User: My target is a YcfA-like protein from Alphaproteobacteria: MCALRTIRLIDRMRKNPQSDWKIDDVITVCREHGLQCQPPRGGGSHYKVAHDRIREIVTIPYKRPIKPVYIRKLVKLVDAVEGR

The starting antibody Fv is: VH: QVQLQQSDAELVKPGASVKISCKASGYTFSSHQMHWAKQKPEQGLEWIGYIFPLDGDTKYNEKFKGKATLTADKSSSTAYMQLNSLTSEDSAVYFCKRSVIGHWGQGTTLTVSS VL: DIQMTQSPASLSVSVGETVTITCRASENIGNALAWYQQKQGKSPQLLVYAAKKLDDGVPSRFSGSGSGTQYSLKINSLQSEDFGSYYCQHYKGLPLTFGGGTRLEIK

The two are predicted to dock like this:
């Protein structure tokens, strides 16, 4: 019996970045992929998401829904780390 | 200049517990996951789990649930792994490791001997 | 869980030779693969991530290749400082798992 493939949250984001994504989904991606994830400081509205090996830092506002442009940036960061 | 400095080697008796530390410097400790791995003398690396110091989130390899407990102290930039109910099968070198891939601590040798 | 099968388990080679080490994943890992070098008594050091990307400071004689379930690390023109153990690790998801390792010994 073949093992079923598990669909990761990032794969769902890649397929449909225009869905009703929220900041908790971004944080979950950070946990699943071991990304640096820094909450806003001093009343700010943006999370910083990064990886040591990728120079680009993704700054994501936490207001729901997260606009597709930020979801695509997050996907691009994960894809770069994974070599896609 | 990321540095992960682990605590000294331990020699302990079966049934005891041990707490291995991993002190971080050169980066923002709270915003990166700290992972732990076990390496036995006959080769073979096993992932134990991680802690995310920002919010205390932990994930464990099922093999190590009940064996290992991961904690972090943000004020001292130190991650800890406690190993319980030690047996000779727990004798190994234990590493802390920043994030999913990346920098490793120098390792802590644990010897469980009667 | 994704199993990583690494081969060979050991190799005895001379300086100047070309070495290839392979890892097979039990399922597609989408290039989420790292290679580590570990010298005797030391911790592992990252060589390659994303299957093919060299970490900073890694000599160009190292290269990673592969896709899907099959991956390789190649060392061209082996140097004396290259002996030690090599491990692959996937990071497609949790748990993270490692290949069984390859001990590279200089003749």

How does it sit?

Reply: The structures and binding effects here are computed, and would take experiments to confirm. H: and L: mark the binder's heavy and light chains, each numbered sequentially; target residues have no prefix.

H:Asp55 and H:Asp57 form salt bridges with Arg31, H:Arg98 with Asp52, and L:Asp55 with Arg53. The light-chain loops hydrogen-bond to the backbone from Ala80 to Gly83.

User: L:Tyr49 lies against Arg53 and hydrogen-bonds to its backbone. Does L:Tyr49 to Ser make a stronger partner?

Reply: No, a far weaker one is predicted, so the starting design remains the parent. No reliable pose emerges; serine may be too small to support Arg53.

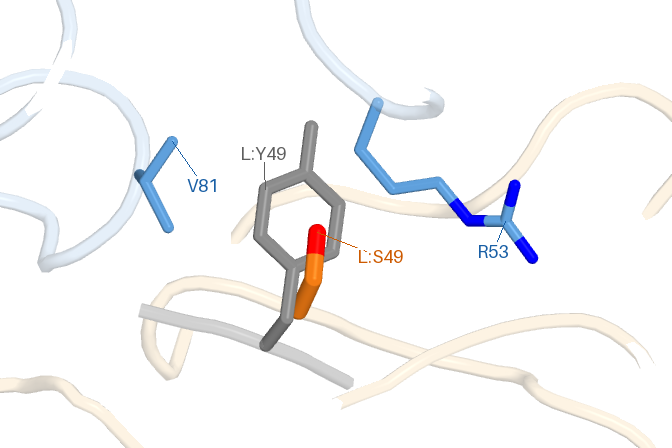
L:Tyr49 to Ser near Arg53 and Val81, with the old side chain gray, the new orange and target residues blue. The close-ups each come from a single predicted structure, whose polar contacts are dashed; the description keeps to bonds found in a majority of the models.

User: H:Phe52 grazes Arg31 and Cys37. Does H:Phe52 to Trp bind more tightly or loosely?

Reply: Much more tightly, as modelled, making this the parent. Tryptophan rests against Ile27, Arg31 and Cys37, its larger ring probably filling space between helix and strand.

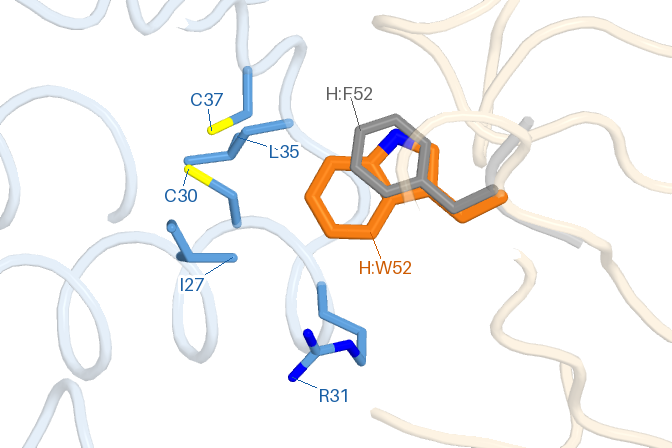
H:Phe52 to Trp beside Ile27, Arg31 and Cys37.

User: L:Tyr91 contacts Val81 and hydrogen-bonds to its backbone. True or false: L:Tyr91 to Val would outperform the parent.

Reply: False, it is expected to fall far short. Its placement is uncertain, but valine lacks the ring and hydroxyl that likely anchor this spot.

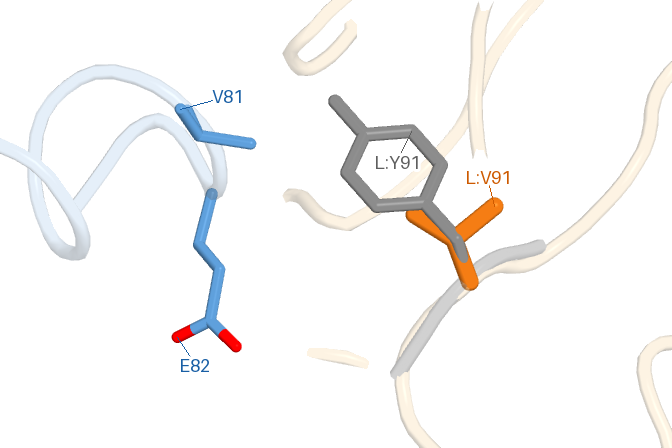
L:Tyr91 to Val, overlaid on the parent's pose, near Val81 and Glu82.

User: L:Ala50 skims Ala80 through Gly83. Is L:Ala50 to Thr weaker or stronger?

Reply: Far weaker, by prediction. Threonine presses against Val81 and Gly83, while L:Lys53 loses its hydrogen bond to Ala80. The branched side chain may crowd this helix end.

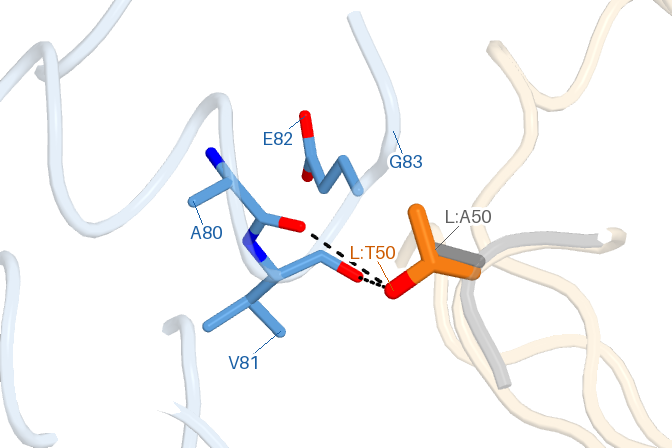
L:Ala50 to Thr beside Ala80 through Gly83.

User: H:Ile101 touches His51, and L:Tyr49 holds Arg53. Do H:Ile101 to Leu and L:Tyr49 to Val together strengthen binding?

Reply: Yes, in the prediction, and both carry forward. Leucine contacts His51 and Arg53, its backbone hydrogen-bonding to the latter, which valine only brushes. L:Lys53 switches its hydrogen bond from Ala80 to Arg53's backbone, and L:Ala32 loses its hold on Glu82. The new Arg53 contacts may compensate for the tyrosine, though neither swap can be credited alone.

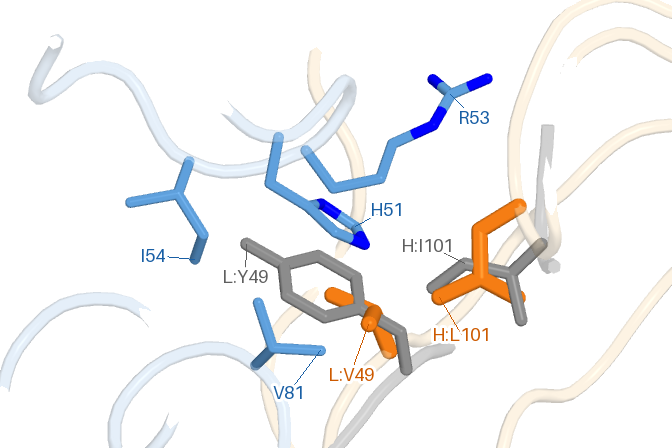
H:Ile101 to Leu and L:Tyr49 to Val around His51 and Arg53.

User: H:Tyr50 just reaches Arg31, and L:Asn31 rests on Gly83. Is binding tighter or looser with H:Tyr50 to Ser plus L:Asn31 to His?

Reply: Much looser, as computed. Histidine hydrogen-bonds to Gly83's backbone, but serine makes no lasting contact and H:Leu101 leaves His51. Removing the tyrosine might unsettle neighboring loops, although either swap could be responsible.

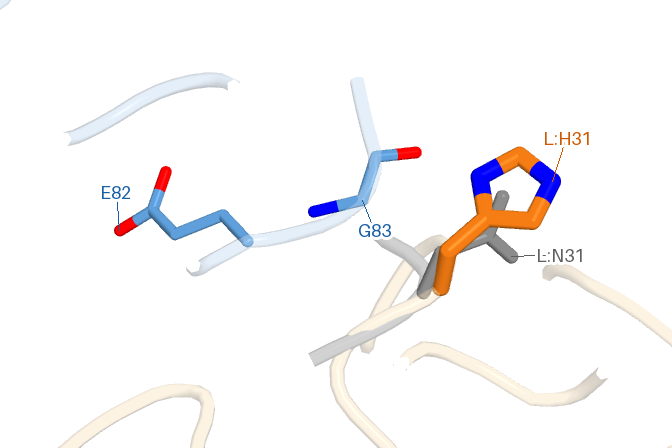
L:Asn31 to His beside Glu82 and Gly83.

User: H:Ser99 lightly touches Gly34 and Asp52. True or false: H:Ser99 to Asn would beat the parent.

Reply: False, it is predicted to underperform. Asparagine adds only glancing contacts with Leu35 and Gln36, while L:Lys53 loses its bond to Arg53. The extra bulk may shift the fit.

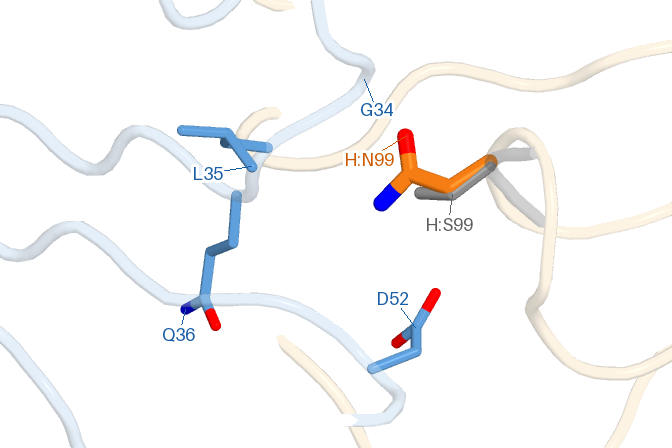
H:Ser99 to Asn among Gly34, Leu35, Gln36 and Asp52.

User: H:Arg98 pairs with Asp52, and L:Asp55 with Arg53. Is a step combining H:Arg98 to Lys and L:Asp55 to Glu weaker or stronger?

Reply: Weaker, the modelling suggests. Both salt bridges survive and H:Ser31 gains a hydrogen bond to Gln36, but glutamate lacks aspartate's packing against Arg53. Shape seems to matter beyond charge at one or both positions.

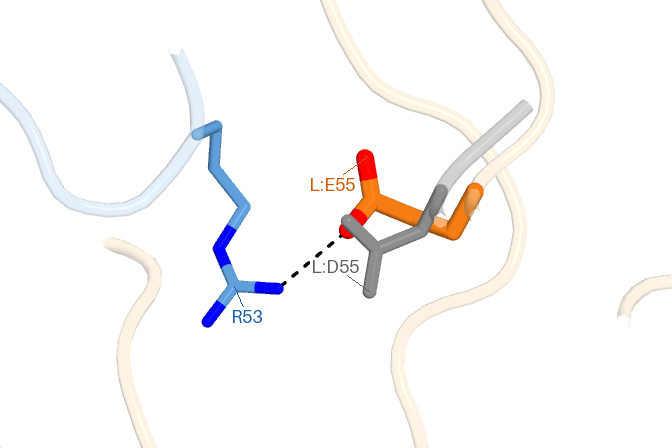
L:Asp55 to Glu beside Arg53.

User: H:Asp57 lies against Arg31 in a salt bridge. Does H:Asp57 to Tyr give a stronger partner?

Reply: No, a much weaker one is expected. Tyrosine still touches Arg31, but the salt bridge goes, as does L:Lys53's bond to Arg53. New contacts elsewhere with Cys30, Arg31 and Glu82 apparently cannot replace the charge pairing.

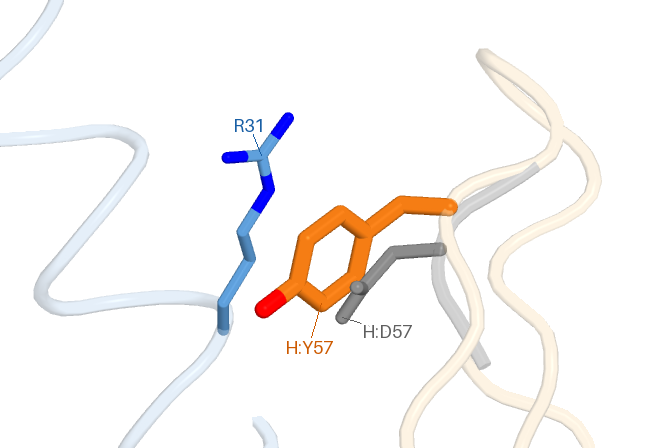
H:Asp57 to Tyr beside Arg31.

User: H:Gly102 grazes Asp52 and Arg53, and L:Ala50 skims Ala80 through Gly83. Do H:Gly102 to Arg and L:Ala50 to Tyr tighten or loosen binding?

Reply: They loosen it greatly in the prediction. There is no dependable pose to explain why, though either large side chain might lack room.

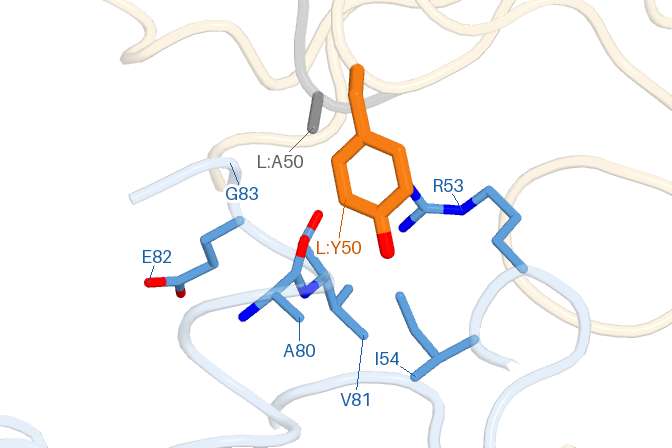
L:Ala50 to Tyr near Arg53, Ile54 and Ala80 through Gly83.

User: H:Leu101 sits against His51 and Arg53. True or false: H:Leu101 to Gly would outperform the parent.

Reply: False, its computed binding is far poorer. The backbone hydrogen bond to Arg53 remains, but leucine's packing vanishes, along with L:Lys53's bond and L:Asp55's packing there. The side chain probably organizes this patch.

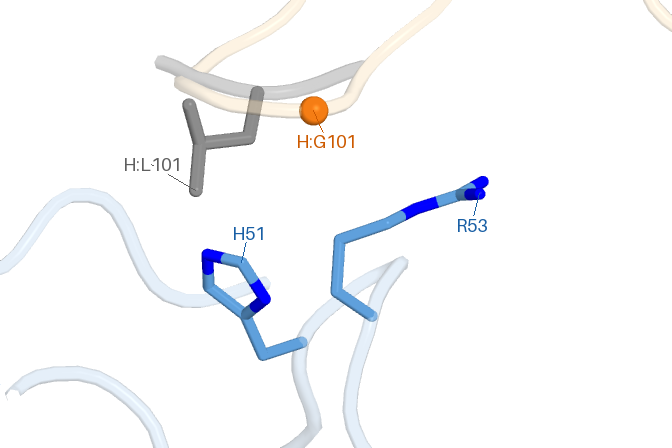
H:Leu101 to Gly beside His51 and Arg53.

User: L:Ala32 now only brushes Glu82. Is L:Ala32 to Gly weaker or stronger?

Reply: Far weaker, as modelled. Glycine makes no persistent contact, but so small a loss hardly explains the drop. The loop may become too flexible.

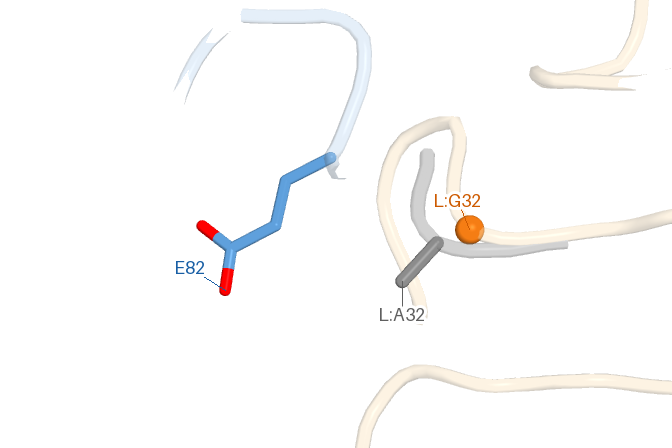
L:Ala32 to Gly beside Glu82.

User: L:Asn31 touches Gly83, and L:Asp55 pairs with Arg53. Do L:Asn31 to Tyr and L:Asp55 to Pro make a stronger partner?

Reply: No, a far weaker one is predicted. Tyrosine keeps the Gly83 contact, but proline leaves Arg53, and L:Lys53's bond there disappears. The lost salt bridge is a plausible cause, though this step doesn't isolate it.

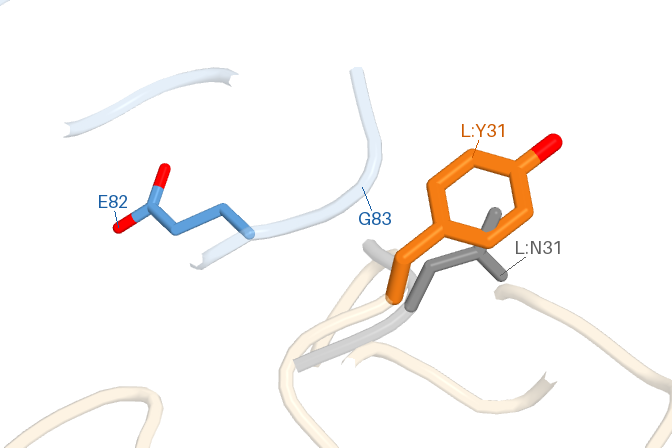
L:Asn31 to Tyr beside Glu82 and Gly83.

User: H:Val100 has no stable target contact. Does H:Val100 to Asn bind more tightly or loosely?

Reply: More tightly, by prediction, and it becomes the parent. Asparagine hydrogen-bonds to His51 and the backbone of His33, likely satisfying polar groups that valine could not.

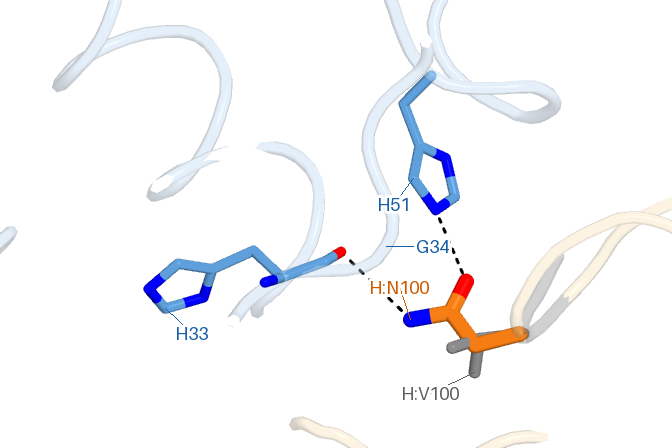
H:Val100 to Asn among His33, Gly34 and His51.

User: L:Val49 now rests against Arg53, while L:Ala50 still skims Ala80 through Gly83. Is L:Val49 to Leu with L:Ala50 to Pro weaker or stronger?

Reply: Weaker, it appears from the model. Leucine keeps the Arg53 contact and L:Lys52 reaches Ile54, but proline loses touch with the target and L:Asn31 loses a hydrogen bond to Gly83. Proline may distort the loop, though leucine could contribute.

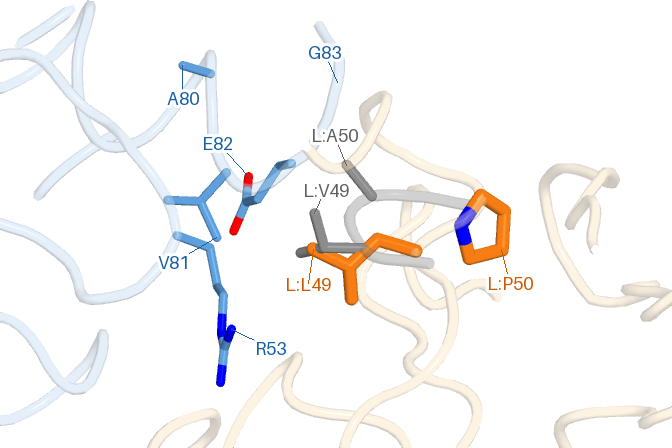
L:Val49 to Leu and L:Ala50 to Pro near Arg53 and Ala80 through Gly83.

User: Which design comes out best?

Reply: The one carrying H:Phe52 to Trp, H:Val100 to Asn, H:Ile101 to Leu and L:Tyr49 to Val, predicted to bind far better than the start: VH: QVQLQQSDAELVKPGASVKISCKASGYTFSSHQMHWAKQKPEQGLEWIGYIWPLDGDTKYNEKFKGKATLTADKSSSTAYMQLNSLTSEDSAVYFCKRSNLGHWGQGTTLTVSS VL: DIQMTQSPASLSVSVGETVTITCRASENIGNALAWYQQKQGKSPQLLVVAAKKLDDGVPSRFSGSGSGTQYSLKINSLQSEDFGSYYCQHYKGLPLTFGGGTRLEIK

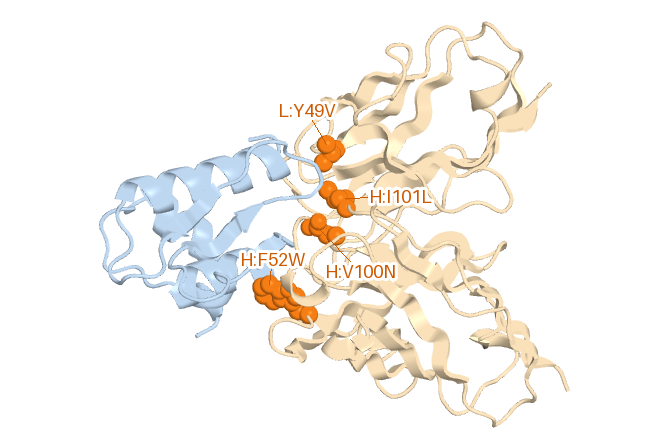
The final complex, with the target pale blue, the binder pale orange and changed side chains as orange spheres.

User: What does this target want from a binder?

Reply: Around Arg31, the predictions favor a large aromatic, H:Trp52, beside the acidic H:Asp55 and H:Asp57. Along His51 to Arg53, they favor hydrogen bonding from H:Asn100, hydrophobic packing from H:Leu101, and salt bridges from H:Arg98 and L:Asp55. Near Val81, they favor the ring and hydroxyl of L:Tyr91, with small alanines at L:32 and L:50.

They argue against removing those salt bridges, adding bulk at L:50 or H:99, and putting glycine at H:101 or L:32. At L:49, serine fares poorly, while valine is accommodated alongside H:Leu101.